The target is the Coenzyme Q-binding protein COQ10 START domain-containing protein from Neorickettsia, with the sequence: MSGRYSYRDCKILPFSAYHAFAIVLDVVRYPEFIPWCEEIRIISKEEDTIRAEVMISFKGMRSSYISVIKFLPPTSEKGGRIEVRSTEGVFKHLYTLWEFYPQGSSSKVSFYIEYALRSRLINSMVRFMYNAAQKRIIEAFEQRCRTVVNSYESSQSDK

The starting design is a minibinder of 63 residues: MKKRKKSIEEFKKEQEEELEFALDFLKESGGGDDDSEEELAVIAVFMEFRLFEYLDVVAEEEQ

This is the structural model for those sequences.
């Protein structure tokens, strides 16, 4: 599909693979740190699969979508995984694969995402914004410096 | 140099700003129409990316 985008990355984290796995799987706590996430409700829970309704509220928009989560917990010797699919009519495609590898008291977490939005321009913008988000702390700091420079610039010879 | 609680609040603010920019861009690119399905799709993609970044915030706060 020509409009499909993917991204992958991995990190070493200073907590166990099970701890990282638990954070990602504990979807009902997402509203605590994602401000546009109003609530996540468990629709059904099977041995290895959770179906959840993700309820979104942002700037007057309220809506929801279904997320299907398949999981395999890590052990002290084996990696774990979480697969997330959000396929009910809202998206052309959204798939995420998490892998959790034990490294003693630390862990290696691998993240893979595939997505396709209707517009190729929007898909490209989302990809660029993710890269820009990683630089956001740096850019916000520079923007504050630039704001100060803008106040000075009419009386100083700097940019 | 402890910024646990402040860092999470800054992270949430940045998430709101980034999403607002993306949705404003979507409106301008789509001709100004209400495209609530595409907006929801953008939000869902952002949610997945933000969770990966949240693990760094947790790691830093536990240090």
């Amino acid at each position: 599909m020509s409009g499909r985008y993917s991204y992958r990355d991995c990190k070493i984290l200073p907590f166990s693979a099970y701890h990282a796995f638990a954070i990602v799987l504990d979807v009902v706590r997402y509203p605590e740190f994602i401000p546009w996430c109003e609530e996540i409700r468990i629709i059904s829970k099977e041995e290895d699969t959770i179906r959840a309704e993700v309820m979104i509220s942002f700037k007057g928009m309220r809506s929801s979508y279904i997320s299907v989560i398949k999981f395999l917990p890590p052990t002290s010797e084996k990696g774990g995984r979480i697969e997330v699919r959000s396929t009910e009519g809202v998206f052309k495609h959204l798939y995420t694969l998490w892998e959790f590898y034990p490294q003693g008291s630390s862990s290696k977490v691998s993240f893979y995402i595939e997505y396709a939005l209707r517009s190729r321009l929007i898909n490209s913008m989302v990809r660029f914004m993710y890269n820009a988000a990683q630089k956001r702390i740096i850019e916000a700091f520079e923007q504050r410096c630039r704001t100060v420079v803008n106040s000075y610039e009419s009386s100083q010879s700097d940019k | 140099m402890k910024k646990r609680k402040k860092s999470i609040e800054e992270f949430k603010k940045e998430q709101e700003e980034e999403l607002e920019f993306a949705l404003d861009f979507l409106k301008e690119s789509g001709g100004g129409d209400d495209d609530s399905e595409e907006e929801l799709a953008v939000i869902a993609v952002f949610m997945e990316f933000r969770l990966f970044e949240y693990l760094d915030v947790v790691a830093e706060e536990e240090q």

The site is a largely hydrophobic cleft formed by the target's strands, helices and loops. The binder's second helix lies along it, meeting target Trp98, Phe111 and Ile113 on the strands, as well as Ile23 and Phe33. The binder's first helix covers target Trp36 and Phe58 and the helix bearing Met125 and Met129. Target Lys11, Lys59, Arg118 and Arg136 form salt bridges with acidic binder residues. All structures and binding effects described here are computed, and none has been measured.

The first variant combines E20S and A22R and is predicted to impair binding. In the starting design, binder Glu20 rests on target Phe58 and pairs with Lys59, while binder Ala22 lies against target Met125. The variant cannot be placed reliably on the target, so its contacts are unknown. Either losing the salt bridge or putting a long, charged side chain on a nonpolar surface could be responsible.

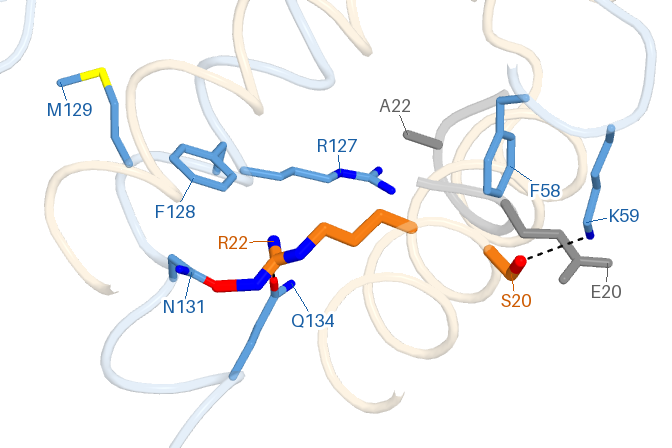
Binder mutations A22R and E20S with target Phe58, Lys59, Phe128 and Met129, showing old side chains in gray, new ones in orange and target residues in blue. Only one of the repeated predictions is pictured each time, with dashes for its possible hydrogen bonds; a bond that most other predictions lack is treated as absent in the text.

With L26H and E62K, predicted binding is essentially unchanged. Binder His26 touches target Ile122 as the leucine does, and binder Lys62 settles against target Phe15 and His19, which the glutamate only grazes. This closer approach brings no net benefit to the pair, and the starting design is retained.

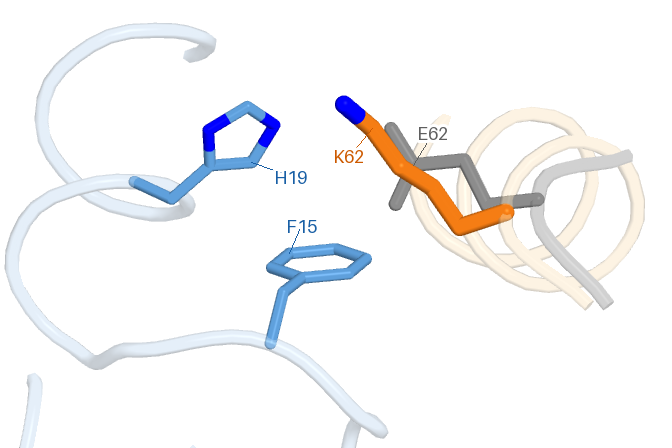
Binder mutation E62K beside target Phe15 and His19.

F49K and A59Y together make predicted affinity fall sharply. Binder Phe49 normally sits among target Tyr7, Phe111, Ile113 and Tyr130, and binder Ala59 touches target Pro14. No dependable structure emerges for this variant. Burying a lysine in an aromatic pocket is the likelier cause, although the bulk of the new tyrosine may contribute.

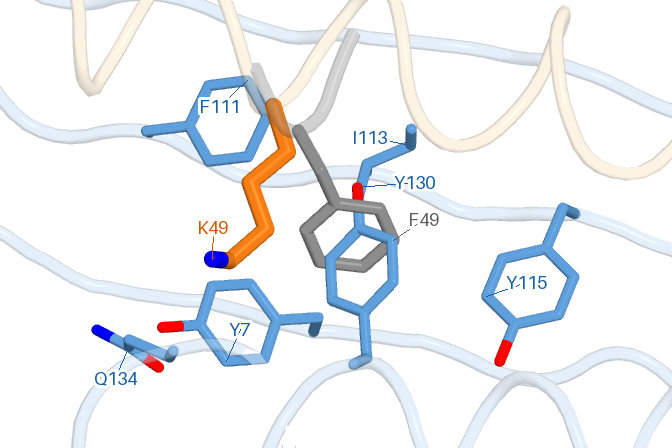
Binder mutation F49K among target Tyr7, Phe111, Ile113 and Tyr130.

E38R alone is predicted to impair binding. Binder Glu38 lies against target Leu117 and Arg118 and hydrogen-bonds to the backbone of the latter, whereas the new arginine contacts target Ile122 instead. The salt bridge from binder Asp35 to target Arg118 also disappears. Despite new contacts elsewhere, the result suggests that this basic target loop prefers acidic neighbors.

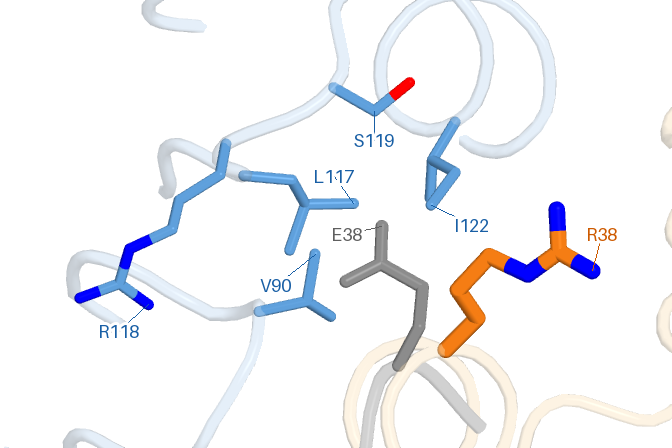
Binder mutation E38R near target Leu117, Arg118, Ser119 and Ile122.

The pair G30N and E48Y is predicted to improve binding. Binder Tyr48 gives up the glutamate's hydrogen bond to target Thr96, but still lies against Thr96 and Ile113 and also reaches Phe111. Binder Asn30 only brushes target Ile122, where the glycine has no stable contact. Removing a charge from a mostly nonpolar pocket plausibly explains the gain, though neither mutation is tested alone. Both are carried forward in the best design so far.

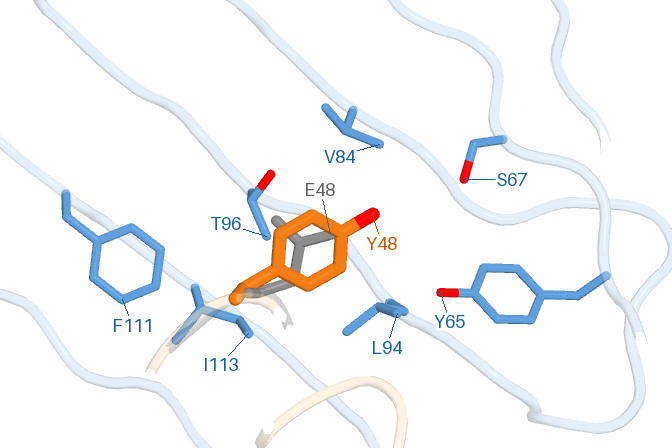
Binder mutation E48Y with target Leu94, Thr96, Phe111 and Ile113.

When D35N and L55F are added, predicted binding is reduced. Binder Asn35 loses the salt bridge to target Arg118, and binder Glu38 loses its hydrogen bonds to that loop's backbone. Binder Phe55 keeps the leucine's contacts with target Leu13 and Ile23 and extends to others, including Val24, Trp98 and Val109. The ring may crowd its pocket, or the loosened loop contacts may outweigh any benefit.

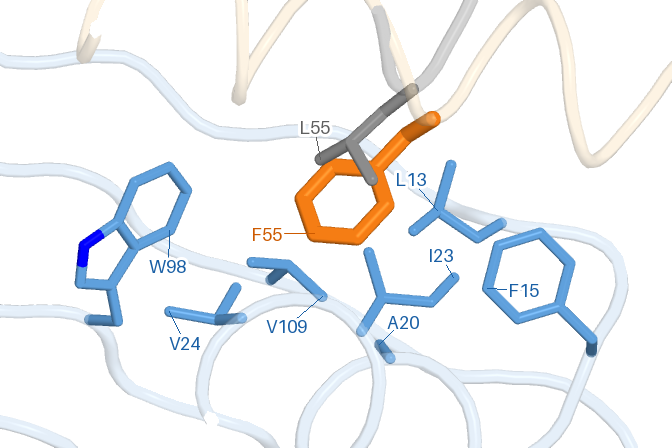
Binder mutation L55F among target Leu13, Ile23, Val24, Trp98 and Val109.

With Y54K, predicted affinity falls. Binder Tyr54 spans target Ile23 and Phe33, but the lysine retains only Phe33. A flexible, charged chain probably covers this hydrophobic patch less well than a flat ring.

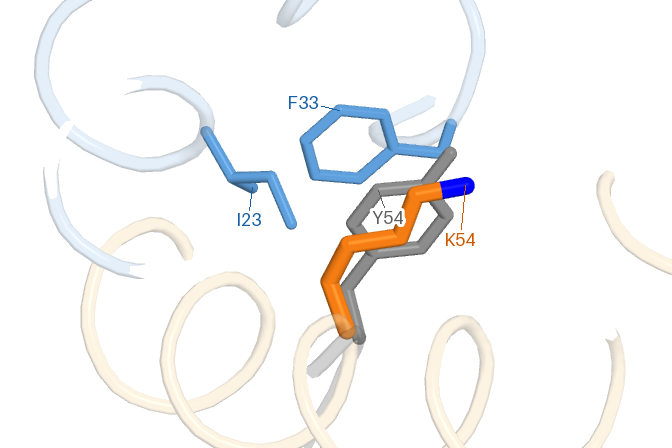
Binder mutation Y54K beside target Ile23 and Phe33.

Combining F52E with D56S is predicted to impair binding severely. Binder Phe52 lies against target Trp98, Phe111 and the strand from Asp9 to Lys11, with a backbone hydrogen bond to Lys11. The glutamate loses that bond and brings a negative charge close to target Asp9. Binder Ser56 also gives up the aspartate's salt bridge to target Lys11. Repulsion, charge burial and the lost pairing could all contribute.

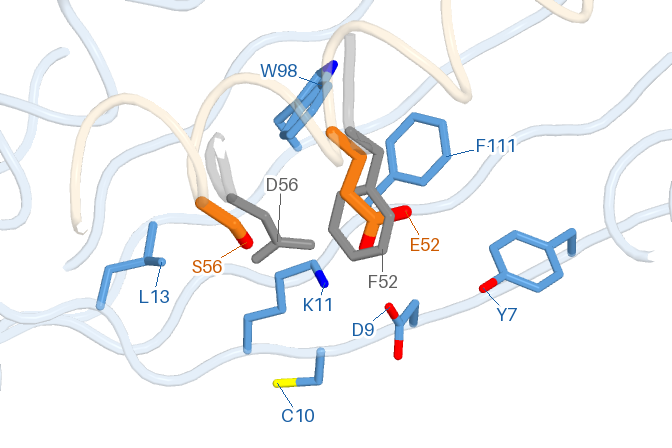
Binder mutations F52E and D56S with target Asp9, Lys11, Trp98 and Phe111.

For E20D with F52M, predicted binding is reduced. Binder Asp20 preserves the contact with target Phe58 and the salt bridge to Lys59, and binder Met52 keeps all the partners of the phenylalanine. The contacts therefore do not explain the loss, although a rigid ring may fit target Trp98 and Phe111 better than a flexible methionine.

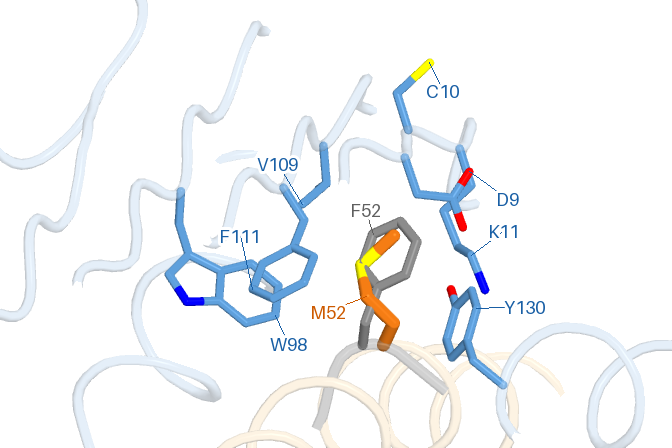
Binder mutation F52M with target Asp9, Cys10, Lys11, Trp98 and Phe111.

The single mutation M47R lowers predicted affinity. Binder Met47 nestles among target Ile34, Cys37 and Val54. The arginine gains a hydrogen bond to target Tyr65 but leaves Val54, and the binder's first helix loses some contacts with target Trp36 and Phe58. The new bond probably cannot repay the cost of burying a charge.

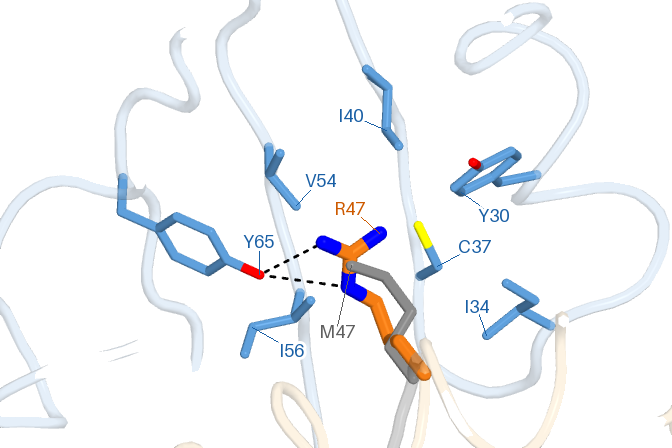
Binder mutation M47R among target Ile34, Cys37, Val54 and Tyr65.

R50H is predicted to improve binding and joins the best design so far. Both the old and new side chains rest on target Trp36, and the small shifts elsewhere offer no clear explanation. A shorter, mostly neutral residue may be easier to accommodate beside the tryptophan ring.

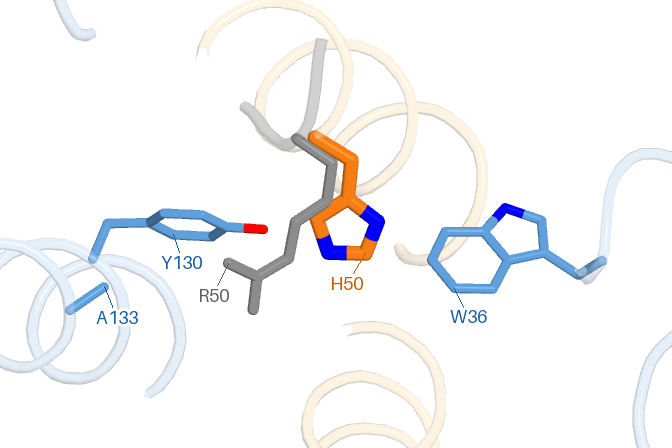
Binder mutation R50H near target Trp36, Tyr130 and Ala133.

With F21K and A22L, predicted affinity falls. Binder position 21 trades an aromatic contact with target Met125 for a lysine contact with Met129. Binder Leu22 reaches target Val126 and Met129 in addition to the alanine's partner, Met125, while binder Phe46 loses its contact with target Met129. The leucine may displace existing packing, or the missing ring may matter more.

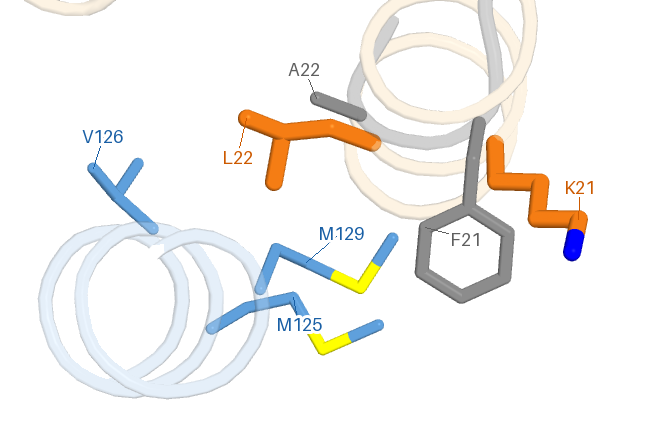
Binder mutations A22L and F21K against target Met125, Val126 and Met129.

L40F and Y48Q leave predicted binding about the same and are not kept. Binder Phe40 shifts from the leucine's partners, target Tyr65 and Phe91, toward Ile56, Phe58 and Met61. Binder Gln48 holds target Phe111 and Ile113 but loses the tyrosine's contacts with Val84, Leu94 and Thr96. The effects may cancel, or neutrality may matter more than a ring at position 48.

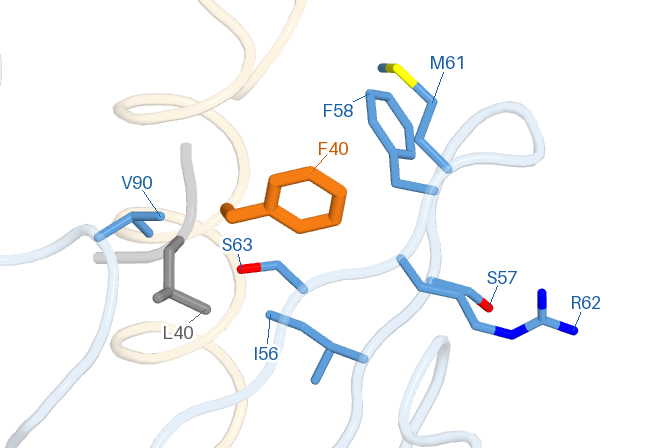
Binder mutation L40F with target Ile56, Phe58, Met61 and Ser63.

With E14R and H50T, predicted affinity rises, and both mutations enter the best design so far. Binder Thr50 keeps the histidine's contact with target Trp36, and the backbone of binder Ile43 gains a hydrogen bond to that tryptophan. Binder Arg14, replacing a glutamate with no stable contact, approaches the like charge of target Arg136, yet binder Glu18 gains a salt bridge to that residue. The smaller residue at position 50 may let the helix seat better, but the two effects cannot be separated.

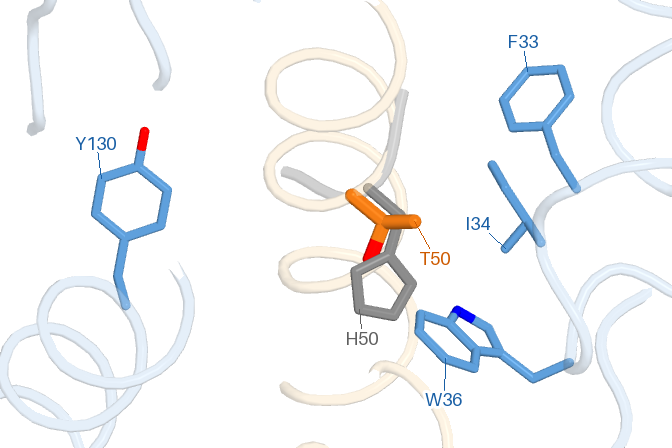
Binder mutation H50T near target Phe33, Ile34, Trp36 and Tyr130.

A41E with M47L has no appreciable effect on predicted binding, so neither is retained. Binder Glu41 adds target Leu117 to the alanine's contact with Phe91. Binder Leu47 stays on target Ile34 and Cys37 and exchanges Val54 for Tyr30. Set beside the arginine result, this suggests that the pocket accepts another nonpolar residue of similar size.

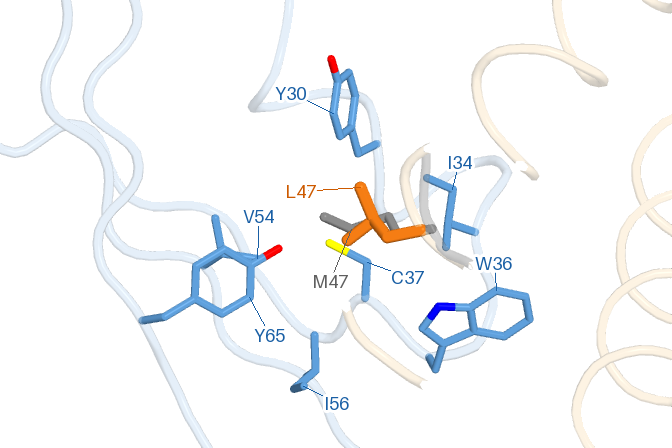
Binder mutation M47L among target Tyr30, Ile34, Cys37 and Val54.

A22R and L23K are together predicted to impair binding. Binder position 22 moves from target Met125 to Met129, while binder Lys23 touches target Phe58 as the leucine does. Both mutations place charges against hydrophobic side chains, a likely cost. Both variants containing A22R lose predicted affinity, although neither isolates it.

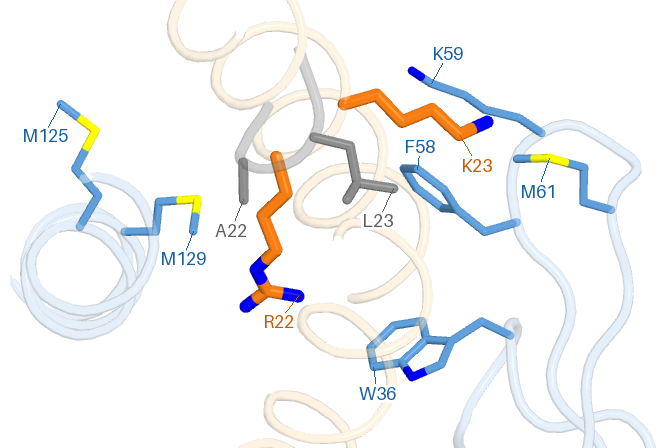
Binder mutations A22R and L23K with target Phe58, Met125 and Met129.

When D35N is paired with L51Y, predicted binding is greatly reduced. Binder Asn35 again forfeits the salt bridge to target Arg118. Binder Leu51 fits among target Val24, Tyr30, Phe33 and Trp98, and the tyrosine keeps these partners while hydrogen-bonding to the backbone of target Ile23 and Val24. The loss exceeds that of the earlier D35N variant, hinting that this pocket tolerates a large, polar-tipped ring poorly, although the two variants have different parent designs.

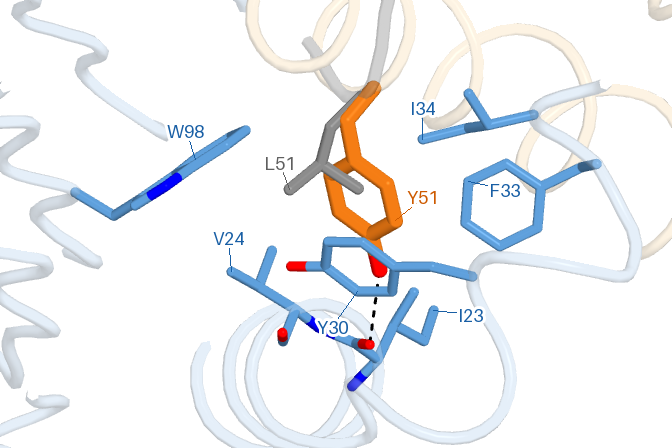
Binder mutation L51Y among target Ile23, Val24, Tyr30, Phe33 and Trp98.

With Q15R and E16V, predicted binding is effectively unchanged, and the best design so far stands. Binder Arg15 lies on target Trp36 like the glutamine, and binder Val16 adds that tryptophan to the glutamate's contacts with target Pro35 and Phe58. These positions appear to tolerate quite different chemistry, at least in combination.

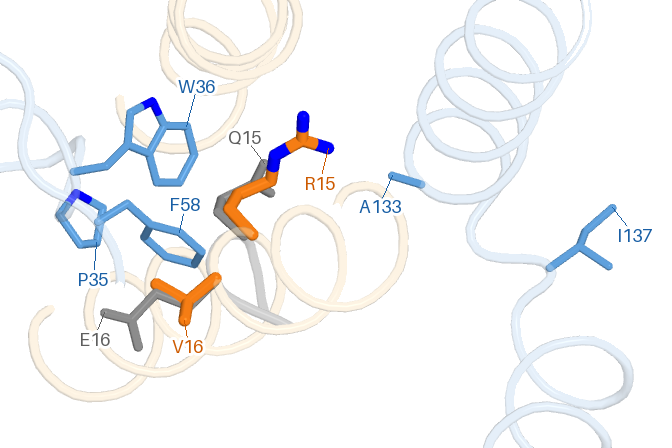
Binder mutations E16V and Q15R near target Pro35, Trp36 and Phe58.

L23M and L55I lower predicted affinity. Binder Met23 keeps the leucine's contact with target Phe58, whereas binder Ile55 retains target Leu13 but loses Ile23. Binder Phe21 also leaves target Met129. Isoleucine branches nearer the backbone and may fit this helical position less well, though a cost from the methionine is not excluded.

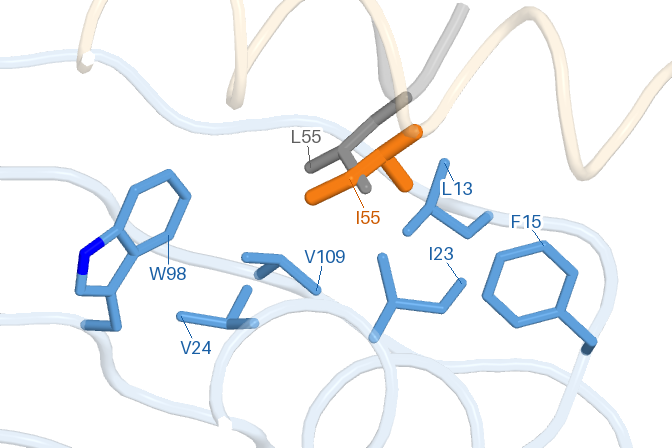
Binder mutation L55I with target Leu13, Phe15, Ile23 and Trp98.

The best design overall carries E14R, G30N, E48Y and R50T, the last reached by way of histidine. Its predicted binding is greatly improved over the start, and its interface is modelled with confidence. Its sequence is: MKKRKKSIEEFKKRQEEELEFALDFLKESNGGDDDSEEELAVIAVFMYFTLFEYLDVVAEEEQ

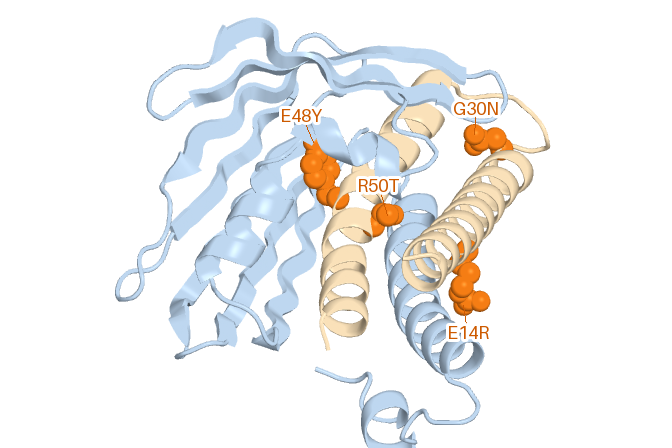
The whole final complex, with the target in pale blue, the binder in pale orange and side chains that differ from the start as orange spheres.

For this target, the predictions favor a second helix with a closely fitted hydrophobic face: aromatic residues at binder positions 49, 52 and 54, leucines at 51 and 55, and methionine or leucine at 47. They also favor an uncharged residue such as tyrosine at 48, facing target Phe111 and Ile113, and a residue smaller and less charged than arginine at 50, beside target Trp36. On the first helix, binder Phe21, Ala22 and Leu23 suit the nonpolar surfaces of target Met129, Met125 and Phe58. Around this core, acidic residues are favored at binder positions 35 and 38, by target Arg118, and at 56, by target Lys11.

Many of these preferences are inferred from paired mutations, and the evidence is most direct at binder positions 38, 47, 50 and 54. The predictions argue against placing charges on the hydrophobic face, removing the acidic partners of target Arg118 and Lys11, or replacing binder Leu51 and Leu55 with larger rings, even when doing so adds contacts or hydrogen bonds.